The surface this antibody Fv covered on its target, a DUF551 domain-containing protein, was made mostly of a short strand and nearby loops, where exposed hydrophobic side chains lay among acidic residues and an arginine. The starting design met it mainly with the heavy-chain CDR-H3 loop and the light-chain CDR-L1 and CDR-L2 loops. Every structure and binding outcome described here came from computational prediction, and none was measured.

Target sequence: MINRIKLEHILEYARQQRHIGQHCKIPPGDMVEIMEIAMRKAGNSPVTPDGWISCSERMPEKYDFDIWVFSPSRGVLDGLQWDGSMFTDDEYQFVIHDATHWMRKVYPAAPQQDGE

Starting design: VH: QVQLVESGGGVVRPGRSLRLSCAASGFTFSSKDMNWVRQAPGKGLEWVAYISKDGSEKYYRDSVKGRFTISRDDSKNTLYLQMNSLRTEDTAVYYCARDASFKVIFAEANVIISVWGLGTTVTVSS VL: DIVMTQSPLSLSVTPGEPASISCRSSQSLVNFFGNNFLDWYLQKPGHSPQLLIYLASDRLSGVPDRFSGSGSGTEYTLKISRVEAEDVGVYYCMQNSQWPPTFGQGTKLEIK

Residues are numbered sequentially along each chain, not by an antibody scheme. At the start, target Phe94 was surrounded by heavy-chain Ala100, Phe102, Ile112 and Ser114 and light-chain Leu51, Tyr54 and Leu60. CDR-H3 also made backbone hydrogen bonds to target Val76 and Asp78. Salt bridges joined heavy-chain Lys32 to target Asp90, heavy-chain Arg98 to target Glu91, and light-chain Asp58 to target Arg74. Each round mutated the best design so far, called the working design, and was compared with it.

Round 1 tried light-chain Phe33Leu, and predicted binding was about the same. In CDR-L1, the phenylalanine had rested against target Met35 and Gly75, whereas the smaller leucine only grazed target Arg74 and Gly75. A hydrogen bond from light-chain Asn35 to the backbone of target Ser73 disappeared, and one formed from the backbone of light-chain Leu55 to target Arg74. The ring seemed dispensable, but with no gain the mutation was not kept.

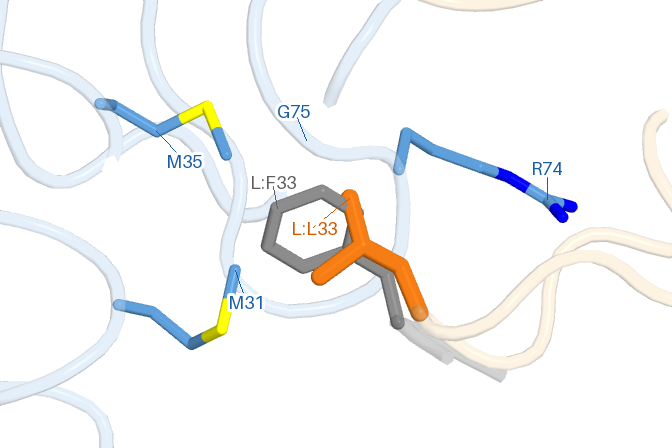
Light-chain Phe33Leu, with the old side chain in gray, the new one in orange, and target Met31, Met35, Arg74 and Gly75 in blue. Each close-up shows one of several predicted models, with close polar atoms joined by dashes; the text counts only contacts that most of the models share.

In round 2, heavy-chain Lys103Tyr left predicted binding essentially unchanged. Both residues made a backbone-to-backbone hydrogen bond with target Asp78, a contact that needs no particular side chain. The tyrosine also leaned on that aspartate, but the extra packing brought no evident benefit, and lysine stayed.

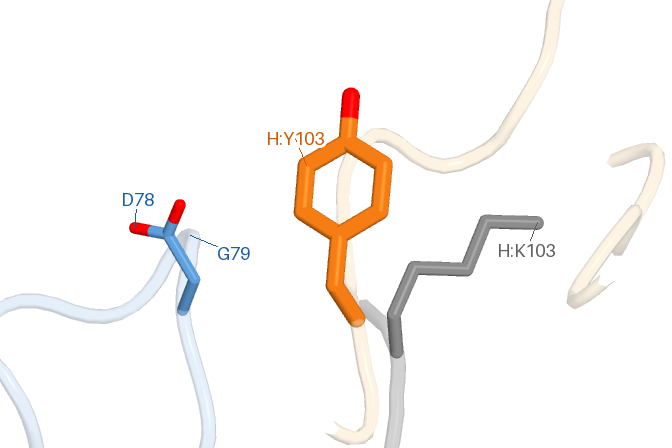
Heavy-chain Lys103Tyr beside target Asp78 and Gly79.

Round 3 paired heavy-chain Glu108Gly with light-chain Asn96Ser, and predicted binding was neither stronger nor weaker. These positions, in CDR-H3 and CDR-L3 respectively, had no consistent contact with the target before or after, which fitted the flat result. Neither mutation was carried forward.

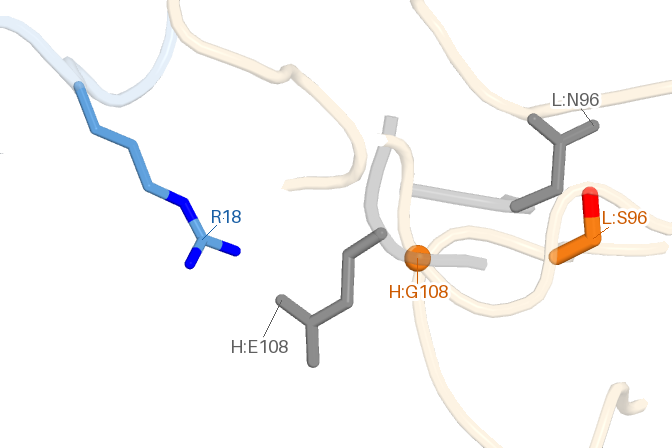
Heavy-chain Glu108Gly and light-chain Asn96Ser, shown with target Arg18.

Heavy-chain Arg98Lys and Phe102Gln came together in round 4 and weakened predicted binding. The arginine had paired with target Glu91, and the phenylalanine had lain against target Leu77, Leu80 and Phe94. The variant could not be placed reliably on the target, so its contacts were unknown. Polar glutamine is a poor substitute for a ring in a hydrophobic patch, and lysine keeps arginine's charge but changes its reach and hydrogen bonding. Either could have been responsible, and both were dropped.

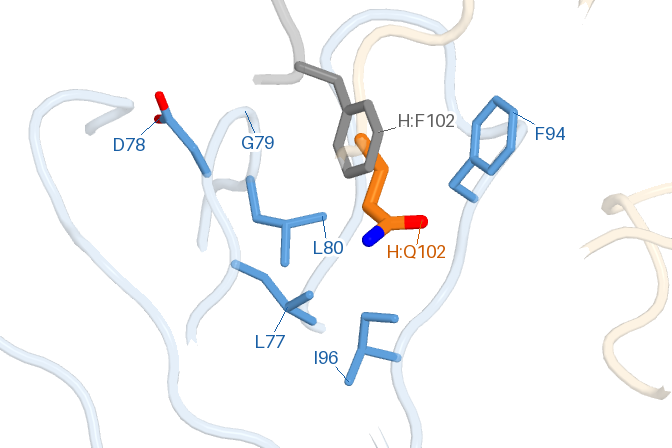
Heavy-chain Phe102Gln with target residues including Leu77, Leu80, Phe94 and Ile96.

With heavy-chain Ile105Pro in round 5, predicted binding held level. Proline preserved the isoleucine's packing against target Trp68, Val76 and Leu77 but, having no amide hydrogen, lost the backbone hydrogen bond to Val76. Elsewhere, light-chain Ser57 gained a hydrogen bond to target Arg74, while light-chain Asn35 lost its bond to target Ser73. The retained packing may have been enough to make proline tolerable. The working design did not change.

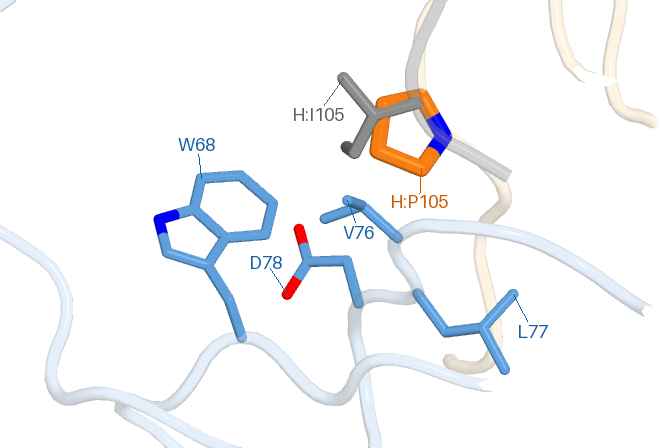
Heavy-chain Ile105Pro next to target Trp68, Val76, Leu77 and Asp78.

Round 6, heavy-chain Glu108Gln, made no appreciable difference to predicted binding. Neither the acid nor its neutral amide engaged the target steadily, so the charge here appeared to matter little. Glutamate was retained.

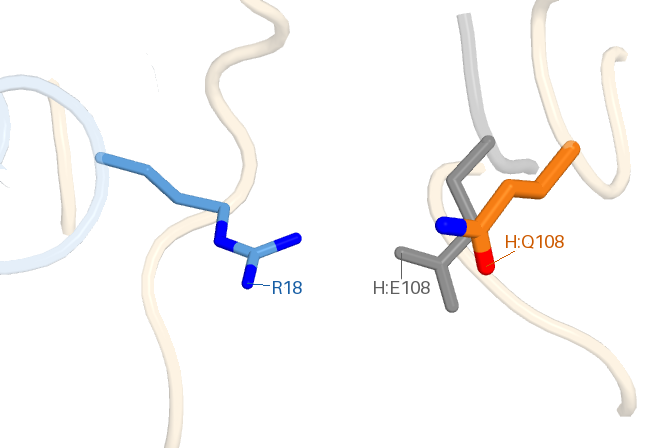
Heavy-chain Glu108Gln, shown with target Arg18.

Round 7 combined light-chain Phe32Leu and Asn35Trp, with predicted binding much as before. The phenylalanine had touched target Ala14, Cys24, Ile26 and Met31, while the leucine found no lasting partner. Tryptophan exchanged the asparagine's hydrogen bond for broader packing along target Ser73, Arg74 and Gly75. A loss and a gain might have cancelled, or neither might have mattered much. The pair was set aside.

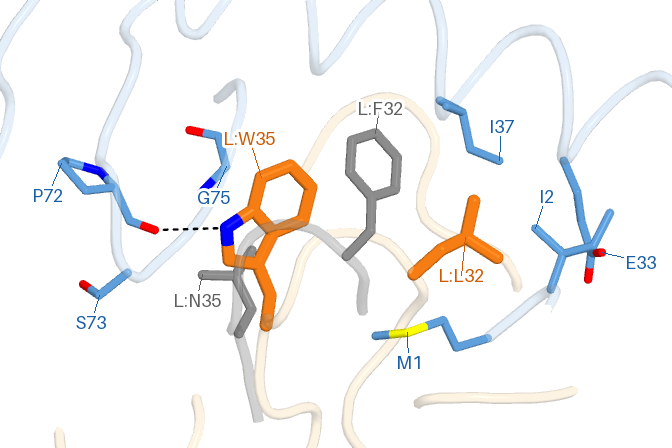
Light-chain Phe32Leu and Asn35Trp, with the old binder laid onto the new pose and target residues including Glu33, Ile37, Pro72, Ser73 and Gly75.

Round 8 introduced heavy-chain Ile105Val, and predicted binding became stronger. Like isoleucine, valine packed against target Trp68, Val76 and Leu77 and made the backbone hydrogen bond to Val76. The light-chain Asn35 bond to target Ser73 was lost, so the contacts did not explain the gain. Both residues are beta-branched and suit an extended backbone, and valine, one carbon smaller, may simply have fitted more easily against the strand. This variant became the working design.

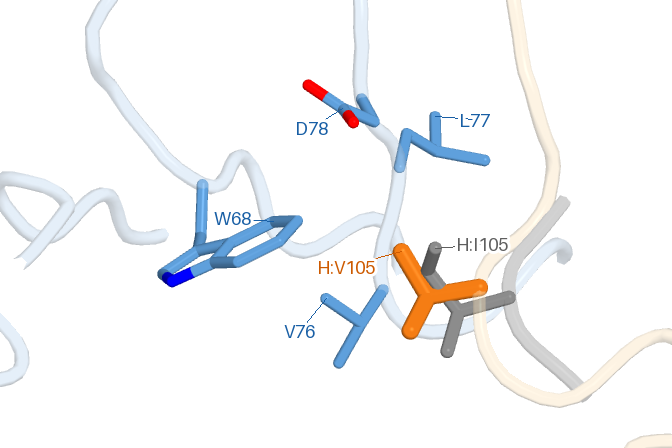
Heavy-chain Ile105Val next to target Trp68, Val76, Leu77 and Asp78.

Light-chain Phe32Met, in round 9, left predicted binding about where it was. In the working design the ring lay against target Ile26, Met31 and Ile34, whereas methionine only brushed target Met35. Light-chain Val30 also lost contact with target His23. Giving up this packing at no clear cost suggested that it contributed little. The mutation was not adopted.

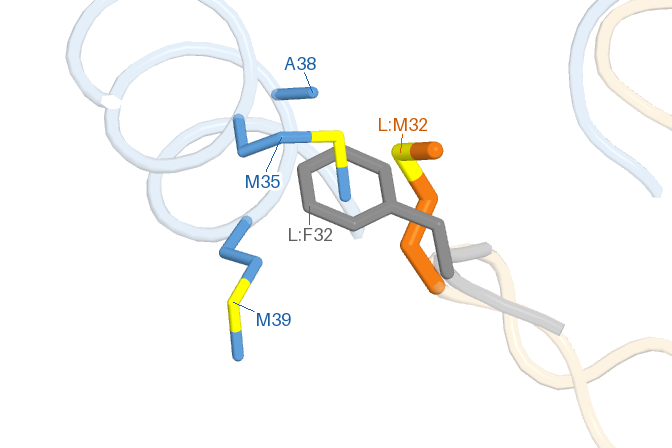
Light-chain Phe32Met, with the old binder laid onto the new pose and target Met35, Ala38 and Met39.

In round 10, heavy-chain Ser114Asn and light-chain Phe32Asp together made predicted binding much stronger. The asparagine, near the end of CDR-H3, kept the serine's contact with target Phe94 and added a hydrogen bond to target Gln93, plausibly because its amide reached farther. The aspartate gave up the ring's hydrophobic contacts and only skimmed target Lys25 and Ile26. The binder also shifted, parting heavy-chain Phe106 from target Ala38 and Met39, and light-chain Val30 from target His23. The new hydrogen bond, the more polar CDR-L1 and the altered pose could all have helped, and neither mutation was tested alone. Both entered the working design.

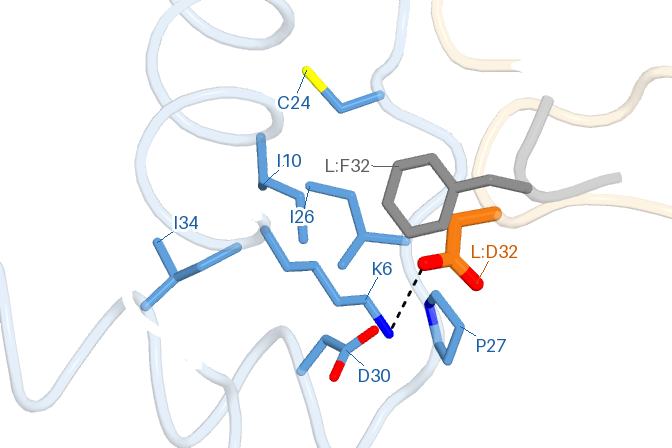
Light-chain Phe32Asp with target residues including Lys6, Cys24, Ile26, Pro27 and Ile34.

Round 11 tested heavy-chain Ser101Asp with Phe102Tyr, and predicted binding was weaker. The serine had made only glancing contact with target Asp78, Gly79 and Asp90, and its replacement put a negative charge close to Asp90, where repulsion was likely. Tyrosine kept the ring's contacts with target Leu77, Leu80, Phe94 and Ile96 but brought a hydroxyl to that nonpolar patch. The pose moved too, and this round could not apportion the loss. Both mutations were discarded.

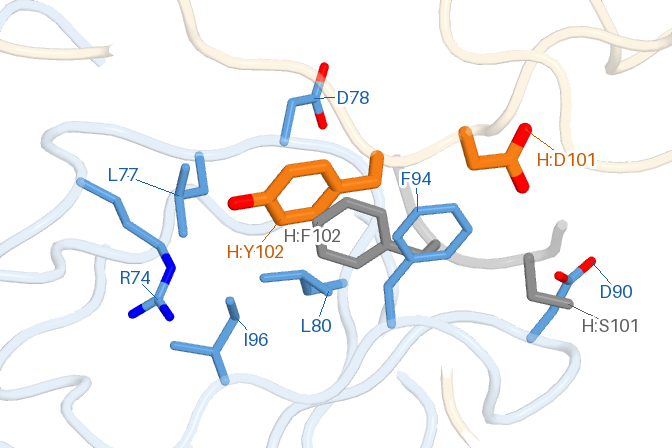
Heavy-chain Ser101Asp and Phe102Tyr with target residues including Leu77, Asp78, Leu80, Asp90 and Phe94.

After light-chain Ser61Thr in round 12, predicted binding was little changed. Threonine preserved the serine's packing and backbone hydrogen bond with target Gln93 and, in a shifted pose, added hydrogen bonds to the backbone of target Tyr92 and Gln93. Such bonds compete with water, which may be why they yielded no net gain. Serine remained.

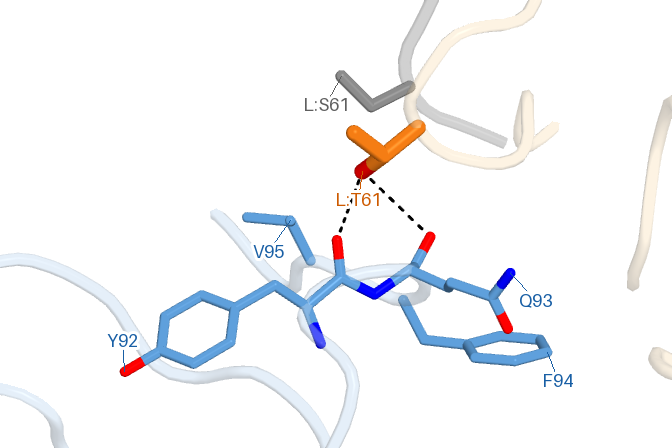
Light-chain Ser61Thr alongside target Tyr92, Gln93, Phe94 and Val95.

Round 13 brought light-chain Asn35Asp and no real change in predicted binding. The asparagine had by then only a marginal contact with target Arg74, while aspartate packed against it and formed a salt bridge. Light-chain Leu55 and Ser57 gained hydrogen bonds to the same arginine, and heavy-chain Val104 met target Leu77. The richer contacts did not account for the flat outcome, though the cost of stripping water from charged groups may have offset them. The mutation was left out.

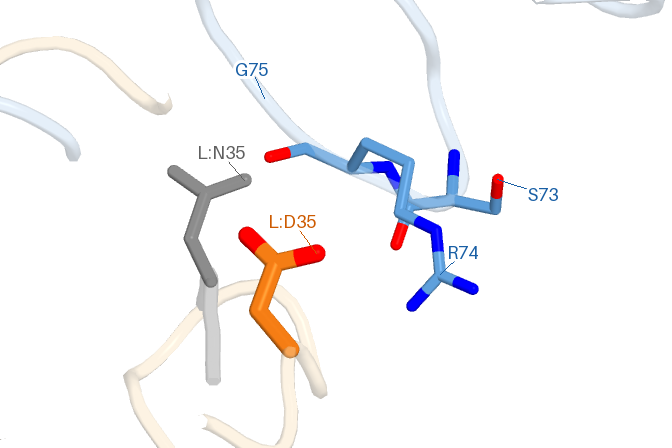
Light-chain Asn35Asp beside target Ser73, Arg74 and Gly75.

Heavy-chain Phe106Ala strengthened predicted binding in round 14. The ring had lost its target contacts in round 10, and alanine made no steady ones either. However, nearby heavy-chain Val104 now packed against target Leu77. Removing an unused bulky group may have let CDR-H3 settle against the strand, although that same contact had appeared in round 13 without benefit and so was not a full explanation. Alanine joined the working design.

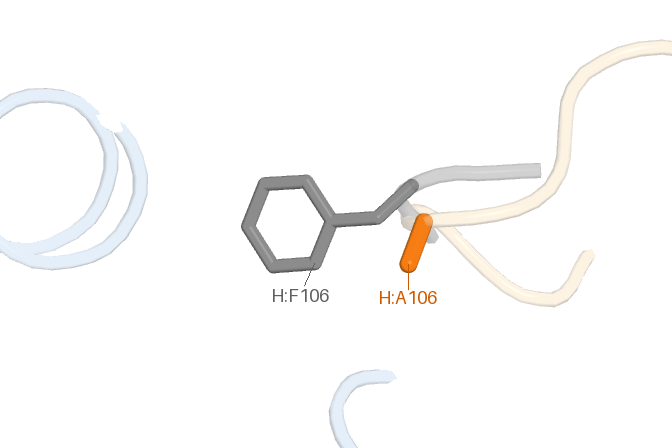
Heavy-chain Phe106Ala, with the old binder laid onto the new pose and no target residue near enough to be drawn.

Round 15 joined heavy-chain Tyr59Leu to Phe102Gly, and predicted binding was far weaker. The tyrosine, in CDR-H2, had no regular target contact, whereas the phenylalanine had covered target Leu77, Leu80, Phe94 and Ile96. No trustworthy pose emerged for the variant. Glycine removes the whole side chain and loosens the backbone, making it the likelier cause, but an indirect effect of the leucine could not be excluded. Neither was kept.

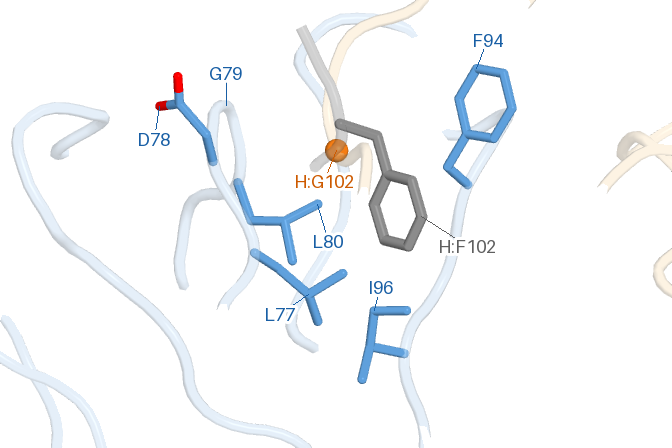
Heavy-chain Phe102Gly with target residues including Leu77, Leu80, Phe94 and Ile96.

Round 16 tried heavy-chain Phe102Tyr alone, which gave weaker predicted binding. Both rings contacted target Leu77, Leu80, Phe94 and Ile96, so no lost partner explained it. The hydroxyl probably crowded the patch or was partly buried without a good hydrogen bond. This suggested that tyrosine had also contributed to the loss in round 11, and phenylalanine stayed.

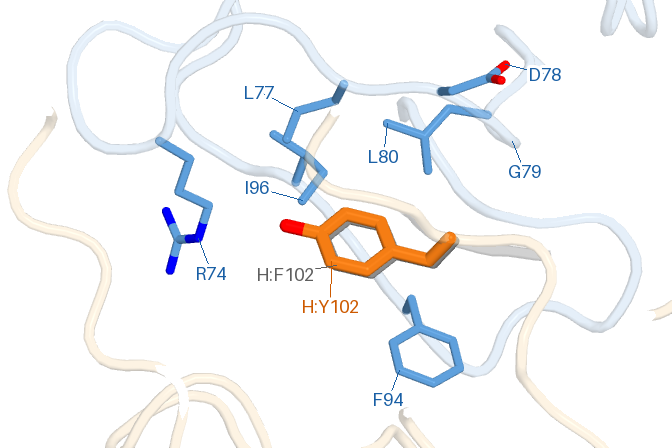
Heavy-chain Phe102Tyr, with the old binder laid onto the new pose and target residues including Leu77, Leu80, Phe94 and Ile96.

The best design overall was the one from round 14, carrying heavy-chain Ile105Val, Phe106Ala and Ser114Asn and light-chain Phe32Asp. Its predicted binding was much stronger than that of the starting design, and its interface was modelled with confidence.

Final design: VH: QVQLVESGGGVVRPGRSLRLSCAASGFTFSSKDMNWVRQAPGKGLEWVAYISKDGSEKYYRDSVKGRFTISRDDSKNTLYLQMNSLRTEDTAVYYCARDASFKVVAAEANVIINVWGLGTTVTVSS VL: DIVMTQSPLSLSVTPGEPASISCRSSQSLVNDFGNNFLDWYLQKPGHSPQLLIYLASDRLSGVPDRFSGSGSGTEYTLKISRVEAEDVGVYYCMQNSQWPPTFGQGTKLEIK

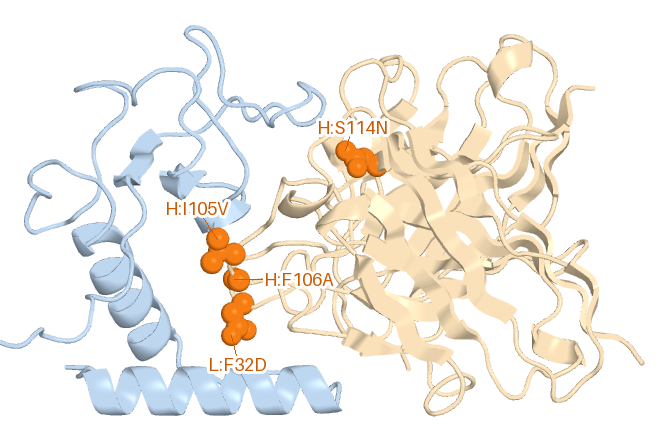
The whole final complex, with the target in pale blue, the binder in pale orange, and side chains that differ from the start as orange spheres.

Taken together, the predictions favored a binder centered on the hydrophobic patch of target Leu77, Leu80, Phe94 and Ile96. Phenylalanine was preferred at heavy-chain position 102, and every variant that replaced it had weaker predicted binding, even with tyrosine. Heavy-chain Ala100 and Ile112 and light-chain Leu51, Tyr54 and Leu60 completed the packing around target Phe94. Along the target strand, the models favored a compact hydrophobic valine at heavy-chain position 105 and, in the shifted pose, a small residue at 106. They also favored heavy-chain Asn114, hydrogen bonded to target Gln93, in combination with light-chain Asp32.

Around that core, heavy-chain Lys32 and Arg98 and light-chain Asp58 supplied charges complementary to target Asp90, Glu91 and Arg74, though their individual value was not isolated. Extra polar contacts at light-chain positions 35 and 61 brought no predicted gain, and the CDR-L1 aromatic rings appeared dispensable. The predictions argued against making heavy-chain position 102 more polar and, less certainly because the mutations came in pairs, against removing its side chain or placing a negative charge at heavy-chain position 101, beside target Asp90.